Redesigning an antibody Fv against sulfur carrier protein ThiS

The target was the bacterial sulfur carrier protein ThiS: MVLHINGEARELPLEAASVRELLEHLDLGSKLILVELNREAVDRSSFDEVVVRDGDAIELVQFVGGG

The starting Fv, with VH and VL each numbered sequentially, was: VH: QVQLQQSGPRLVRPSQTLSLTCAISGDSITSSGFHLSWIRQSPSRGLEWLGRTLYYQKFLNDYAVSVKSRITVNPDTSRNQFTLQLNSVTPEDTALYYCARIGIFLEDDEDDDEDYWGQGTLVTVSS VL: QSALTQPASVSGSPGQSITISCTGTSSDVGRMSTVNWYQQHPDKAPKVLLYEVSKRASGVSSRFSGSKSGNTASLTISGLQAEDQADYHCSSLADHDETVFGGGTKLTVL

The predicted pose of the binder on its target:
Amino acid sequence: MVLHINGEARELPLEAASVRELLEHLDLGSKLILVELNREAVDRSSFDEVVVRDGDAIELVQFVGGG
Amino acid sequence: QVQLQQSGPRLVRPSQTLSLTCAISGDSITSSGFHLSWIRQSPSRGLEWLGRTLYYQKFLNDYAVSVKSRITVNPDTSRNQFTLQLNSVTPEDTALYYCARIGIFLEDDEDDDEDYWGQGTLVTVSS
Amino acid sequence: QSALTQPASVSGSPGQSITISCTGTSSDVGRMSTVNWYQQHPDKAPKVLLYEVSKRASGVSSRFSGSKSGNTASLTISGLQAEDQADYHCSSLADHDETVFGGGTKLTVL
């Protein structure tokens, strides 16, 4: 599938993935990441259930800081 | 100047729900650049993070696995506060509870990291 | 019960340097590159000193420095002063955006 991640088109060897699976594929699974799917924030409790598909626009925002 | 003021009961009976409130003055809970957390401290377990809420288009919540089935963090924008609900408490939930506003920033950001903590609420869970 | 191991106590004399360690005890604890350090005086809330191993929070003296090697992060306090006597805690980000804390270290200035 082709996704638009942070404004860049990226081809992935997946036909569909959960947000969790996408983050793991991108090696971001252990980071504090905020996700927009098609301009809407994704609830972090829904990362295992929300699916990204071909043509989706995704914004990934990494934050750092304390607890 | 940002300040966090805690309120809530100091004694809760086993099996009841612990509810604590953290009121924030000096900034909106919907402002960017921080998250809002509940952290507790006990002699036996030290500091223990319980959960957080963070505003990014909407409030996004994370909870510690150890309490995930019992905890809720509720932001209230109209009162500029956020609450902790911890259901089905036991004596092991006896602790000093803190609310905190914890600064977050982008990796390249040179802005100050500003953390603000409430005064703490010692909650005893006992019959 | 802490996922991060700290010594229970450390002591030093005024003007000395001391180091407090924080060691990960499991591969599912966050990477040691996300370690924060907190200072806590008696009857006070914790105050952040360092985030991301070595970055000092606003207003924190350059006497406080941080490093890591392998699965151990270290807080170093140089030029030890009486007001540095406090408890020190490390934290790290773990899987699924959990935060975990070390057991804490009591620093005594003699």

All structures and binding changes described here were computational predictions, not experimental observations.

1. The first variant carried VL L93→Y and D95→I in CDR-L3. The leucine had rested against ThiS K31 and L32, while the aspartate had no regular partner. The pair was expected to help and became the current lead. The tyrosine kept target L32, the isoleucine grazed G29 and S30, and VL S33 gained a hydrogen bond to target K31. The benefit may have come from neighbours settling differently.

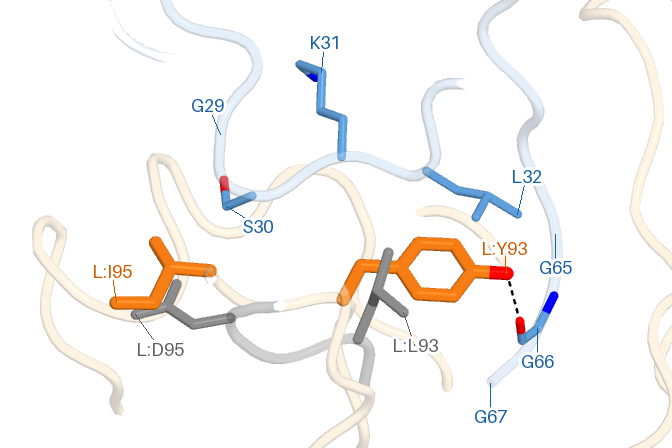
VL L93→Y and D95→I beside ThiS G29–L32 and G65–G67, with old side chains gray, new ones orange and target residues blue. In every panel, a dashed line is a polar contact in that particular model; the text counts only contacts that most of the models share.

2. Next came VH G103→V in CDR-H3 and VL D97→N in CDR-L3. The glycine had shared a backbone hydrogen bond with ThiS G66, and the aspartate had formed salt bridges with target R20 and R44. By the model, binding became far less likely. No reliable pose emerged, so the cause was unclear, though a β-branched valine may have strained the loop.

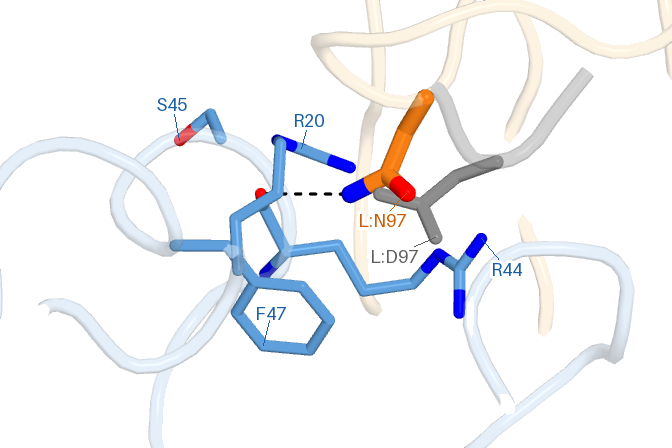
VL D97→N beside ThiS R20, R44, S45 and F47.

3. VL D97→W replaced the same salt-bridging aspartate, and VL T99→H replaced a threonine that brushed ThiS G67. Together they were expected to hurt badly. The complex could not be placed with confidence; two large rings were perhaps more than this part of CDR-L3 could accommodate.

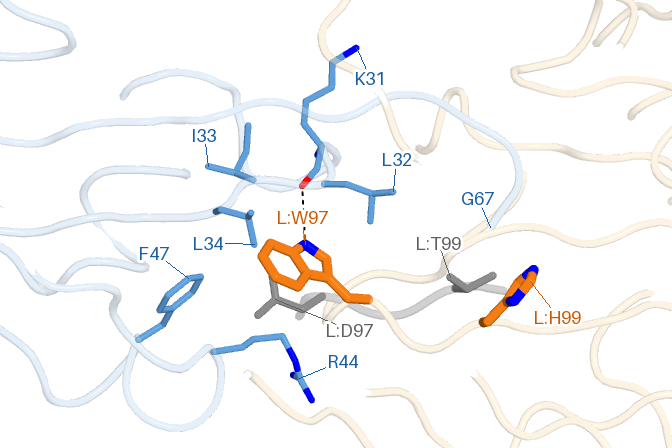
VL D97→W and T99→H with ThiS K31–L34, R44, F47 and G67.

4. VL D97→N returned, now with VH Y56→F in CDR-H2. The tyrosine had lain against ThiS L34, E36 and A41, hydrogen-bonding to E36. This variant was more likely to bind, by the model, and became the current lead. Phenylalanine kept the packing without the hydroxyl, while asparagine traded the salt bridges for hydrogen bonds to the side chain and backbone of target R44. Neither hydroxyl nor charge seemed essential, which cast suspicion on the valine in variant 2.

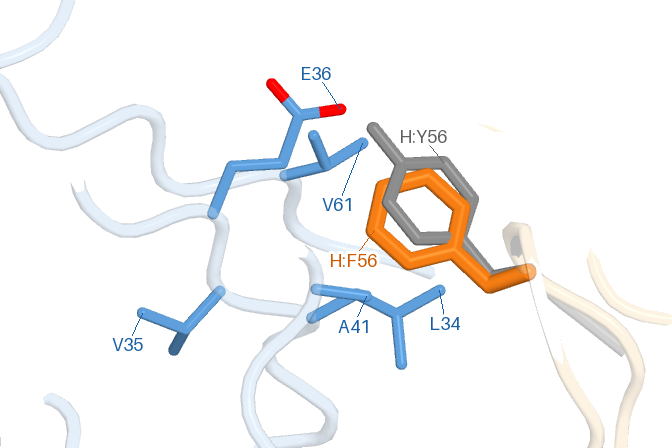
VH Y56→F among ThiS L34, V35, E36, A41 and V61.

5. VH Q57→K in CDR-H2 was paired with VH I104→L in CDR-H3. The glutamine had hydrogen-bonded to ThiS E36 and the A41 backbone, and the isoleucine had touched target L32 and F63. The edits were expected to hurt. Lysine formed a salt bridge with E36 but let go of A41, and leucine kept only F63. A charge pair may have been a poor exchange for an amide that both donates and accepts hydrogen bonds.

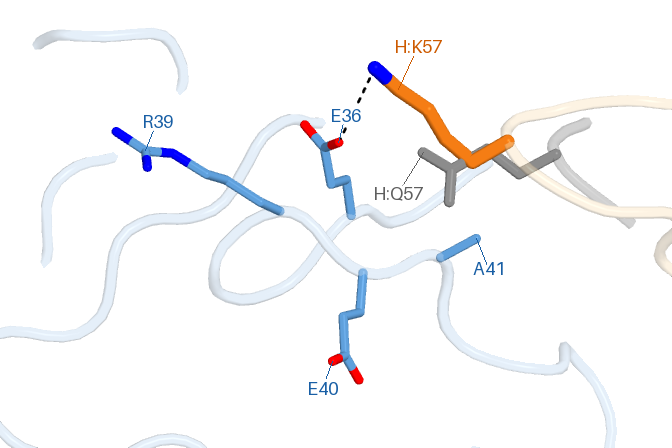
VH Q57→K beside ThiS E36, R39, E40 and A41.

6. VH Q57→K was tried again with VH F105→V, VL V29→I and the reversion VL N97→D. Besides the glutamine's bonds, this involved the phenylalanine's hold on ThiS V64, the valine's faint contact with S30 and the asparagine's bonds to R44. The model made this variant much less likely to bind. VH V105 still held target V64, and salt bridges formed to E36 and R44, but backbone bonds to A41, R44 and G67 disappeared. The added charges apparently did not compensate.

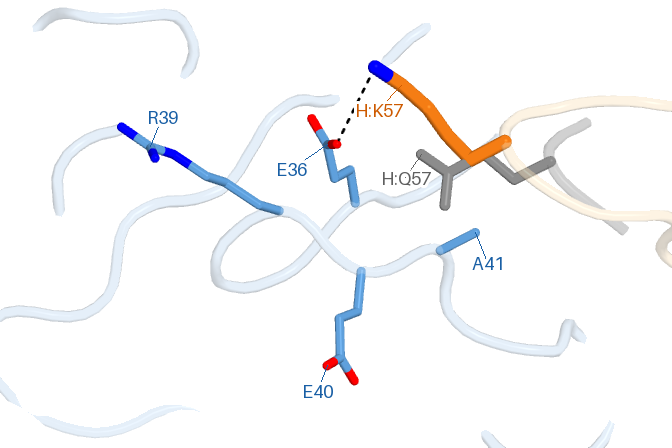
VH Q57→K with ThiS E36 and R39–A41.

7. VH L60→I altered a CDR-H2 leucine lying against ThiS R44, and VL R31→A removed a CDR-L1 salt bridge to target D27. These edits were expected to hurt severely. Without a trustworthy pose, the effects of altered branching and lost charge could not be separated.

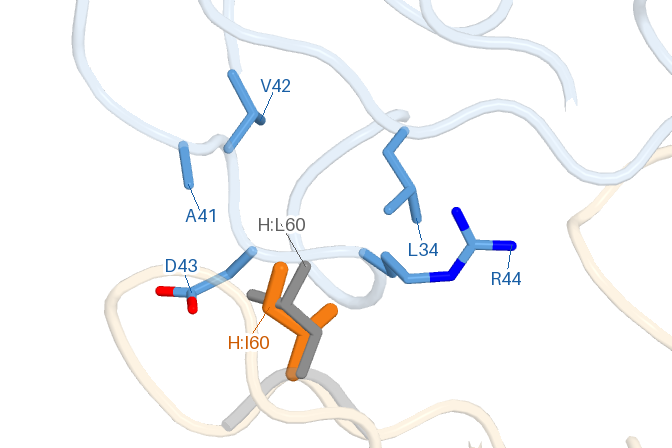
VH L60→I, laid onto the earlier design's pose, near ThiS L34 and A41–R44.

8. VH F56→N removed the ring covering ThiS L34, E36 and A41, while VL I95→T changed a residue only skimming target G29 and S30. Binding was far less likely, by the model, and no dependable pose was found. Loss of the ring seemed the likelier cause, since a small amide could hardly cover the same surface.

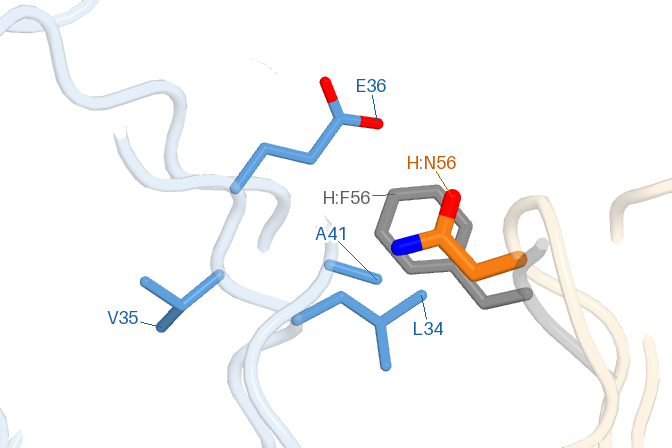
VH F56→N beside ThiS L34, V35, E36 and A41.

9. This variant combined VH Q57→Y with VH I102→H, G103→T and I104→M. The glutamine had bonded to ThiS E36 and A41, and the CDR-H3 residues had lined target L32 and F63–G66. The set was expected to hurt greatly. Tyrosine leaned on E36 without the hydrogen bonds, histidine met G66 and G67, threonine grazed G65, and methionine reached L34 and F63. The lost amide and another β-branched residue at VH 103 were both plausible causes.

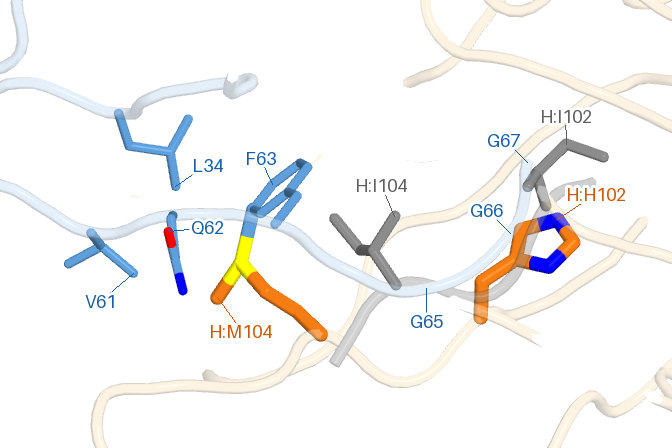
VH I104→M and I102→H with ThiS L34, V61–F63 and G65–G67.

10. VH E107→D shortened a CDR-H3 glutamate that had touched ThiS V64 and paired backbones with Q62. VL A94→G trimmed an alanine just within reach of target G29 and S30. By the model, the result was less likely to bind. The glycine's contacts stayed marginal, but the aspartate disengaged and VH F105 lost its backbone bond to V64, suggesting that CDR-H3 had loosened from the target's C-terminal tail.

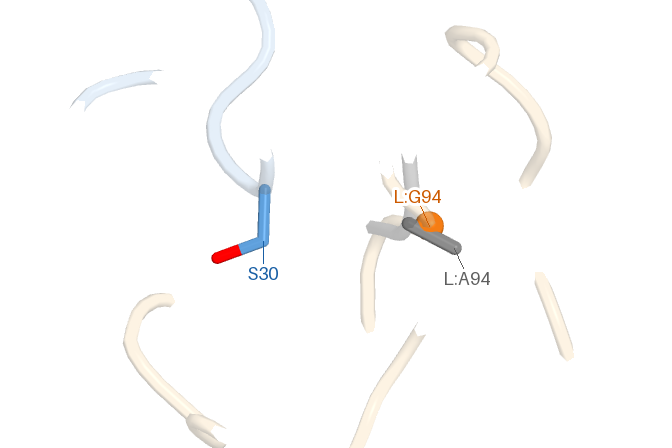
VL A94→G beside ThiS S30.

11. VL N36→S and Y93→T shrank two residues that had hydrogen-bonded to the ThiS G65 backbone. The tyrosine had also bonded to target G66 and covered K31 and L32. This was expected to hurt a great deal. Serine scarcely reached G66 and threonine retained only L32, so both were probably too short to hold the tail.

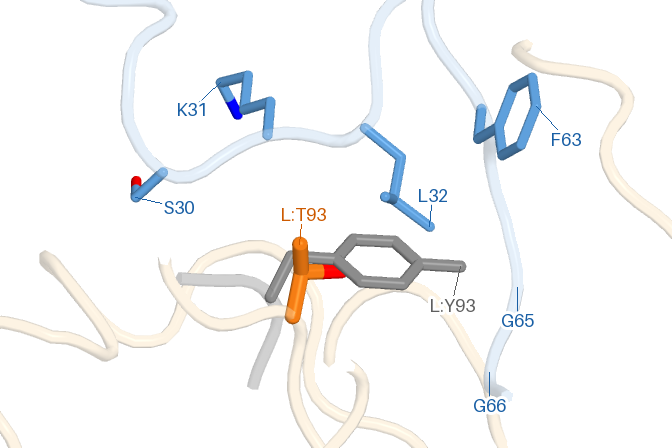
VL Y93→T with ThiS S30–L32, F63, G65 and G66.

12. VH I104→M came with VL G30→P in CDR-L1. The isoleucine had sat against ThiS L32 and F63, and the glycine had lightly touched target S30. The model rated binding less likely. Proline settled against S30, but methionine found no lasting contact, and bonds from VL Y38 and Y93 to target G67 and G66 were lost. Weaker nonpolar packing may have contributed.

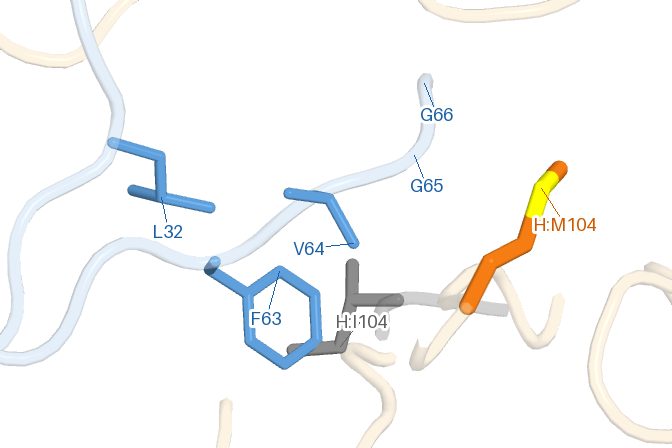
VH I104→M near ThiS L32 and F63–G66.

13. VH F56→V took the ring away from ThiS L34, E36 and A41, and VL N97→F replaced the amide bonded to target R44. The variant was far less likely to bind, by the model. Its pose was uncertain, but the outcome echoed variants 3 and 8: a ring seemed to suit VH 56 and not VL 97.

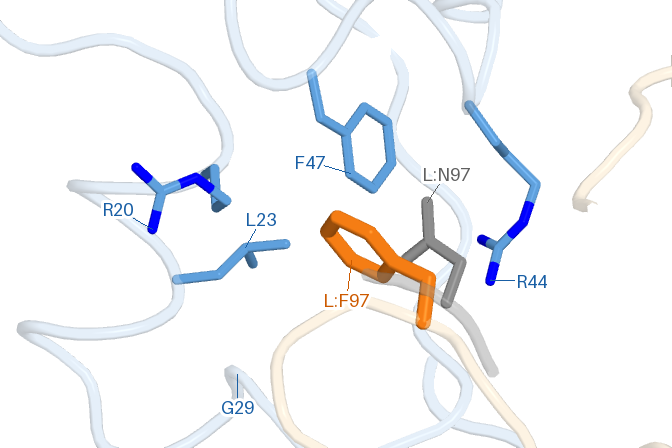
VL N97→F, laid onto the earlier design's pose, near ThiS R20, L23, G29, R44 and F47.

14. VH F105→L and D113→Y both lay in CDR-H3. The phenylalanine had packed and paired backbones with ThiS V64, whereas the aspartate had made no consistent contact. Expected to help, these edits joined the current lead. Leucine kept the backbone bond, tyrosine lay against target G65 and bonded to the G66 backbone, and VH G103 and VL E52 added bonds to the tail. Glycines leave their backbone exposed, which probably suited a flat ring bearing a hydroxyl.

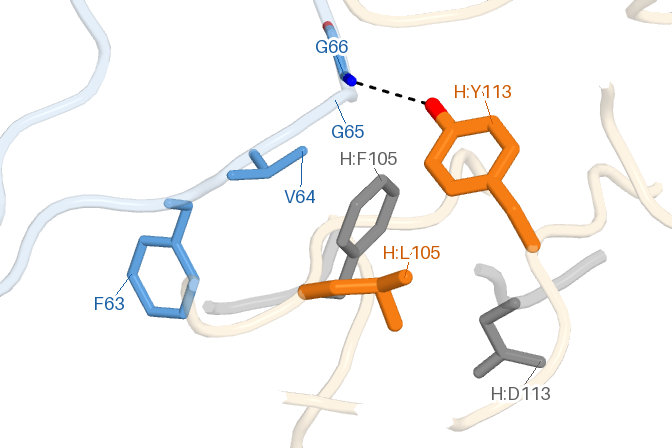
VH F105→L and D113→Y along ThiS F63–G66.

15. VH F56→H and G103→F were combined with VL R31→G and T34→S. In that order, the old residues had covered ThiS L34, A41 and V61, bonded to G66, paired with D27, and grazed S30, K31 and G67. The combination was expected to hurt. Histidine kept L34 and bonded to E36, phenylalanine preserved the G66 bond, and serine bonded to G65. Losing the A41 and V61 packing and the D27 salt bridge may have outweighed those gains.

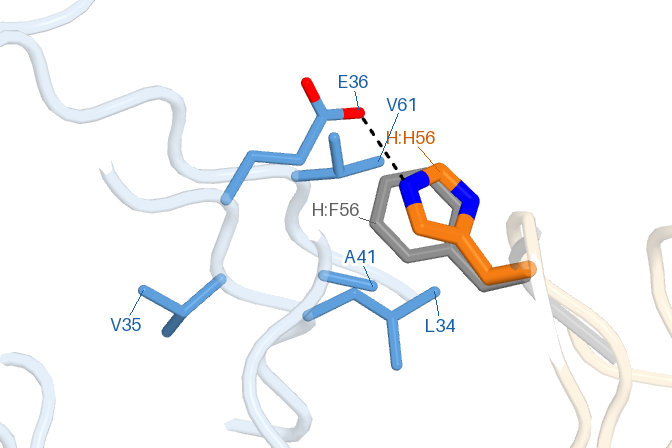
VH F56→H among ThiS L34–E36, A41 and V61.

16. VH F34→Y, L60→F and I104→L were made alongside VL M32→Y. VH L60 had touched ThiS R44, and VH I104 had touched target L32 and F63; the two CDR1 residues had no stable partners. By the model, this variant was more likely to bind, and it became the current lead. The pose shifted: VH F60 spread over target A41–D43, VH L104 paired backbones with V64, VL Y32 met S30, and VH Y34 just reached F63. Broader packing probably helped, though no single edit could be credited.

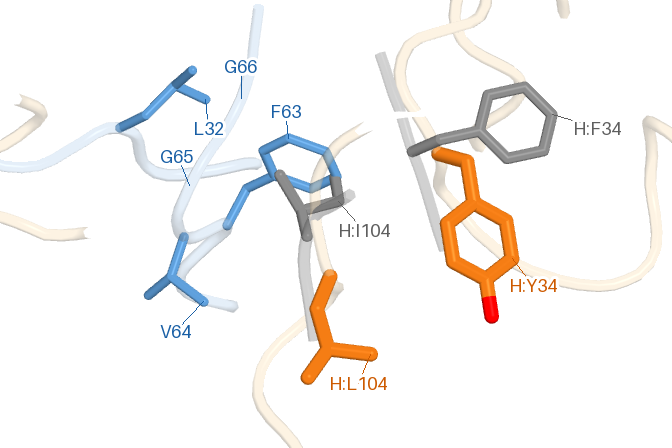
VH I104→L and F34→Y with ThiS L32 and F63–G66.

Variant 16, which also carried the edits from variants 1, 4 and 14, was the best overall. By the model, it was far more likely to bind than the starting Fv, and its interface was confidently predicted. Its sequence was: VH: QVQLQQSGPRLVRPSQTLSLTCAISGDSITSSGYHLSWIRQSPSRGLEWLGRTLYFQKFFNDYAVSVKSRITVNPDTSRNQFTLQLNSVTPEDTALYYCARIGLLLEDDEDDYEDYWGQGTLVTVSS VL: QSALTQPASVSGSPGQSITISCTGTSSDVGRYSTVNWYQQHPDKAPKVLLYEVSKRASGVSSRFSGSKSGNTASLTISGLQAEDQADYHCSSYAIHNETVFGGGTKLTVL

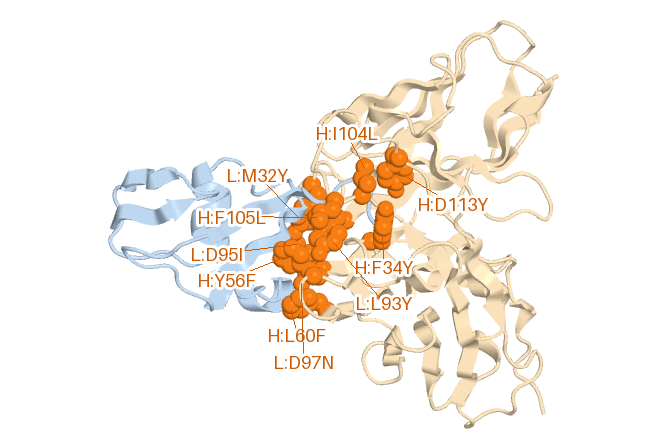
The final complex, with ThiS pale blue, the Fv pale orange and side chains that differ from the start as orange spheres.

The predictions favored a binder that gripped the ThiS tail, Q62–G67, largely by its backbone. VH G103, L104 and L106 supplied main-chain partners, while VH H35, S37, W49 and Y113 and VL N36 and E52 added hydrogen bonds. On the face around target L34, E36 and A41, they favored phenylalanine at VH 56 and glutamine at VH 57, supported by nonpolar VH F60 and L105. Near target L32 and R44, they favored tyrosine at VL 93 and a compact polar residue such as asparagine at VL 97.

Because edits always came in groups, the cautions were also inferences. The predictions disfavored variants with small or polar residues at VH 56, lysine or tyrosine at VH 57, a replacement for glycine at VH 103, aromatic bulk at VL 97, or shortened side chains at VL 36 and 93.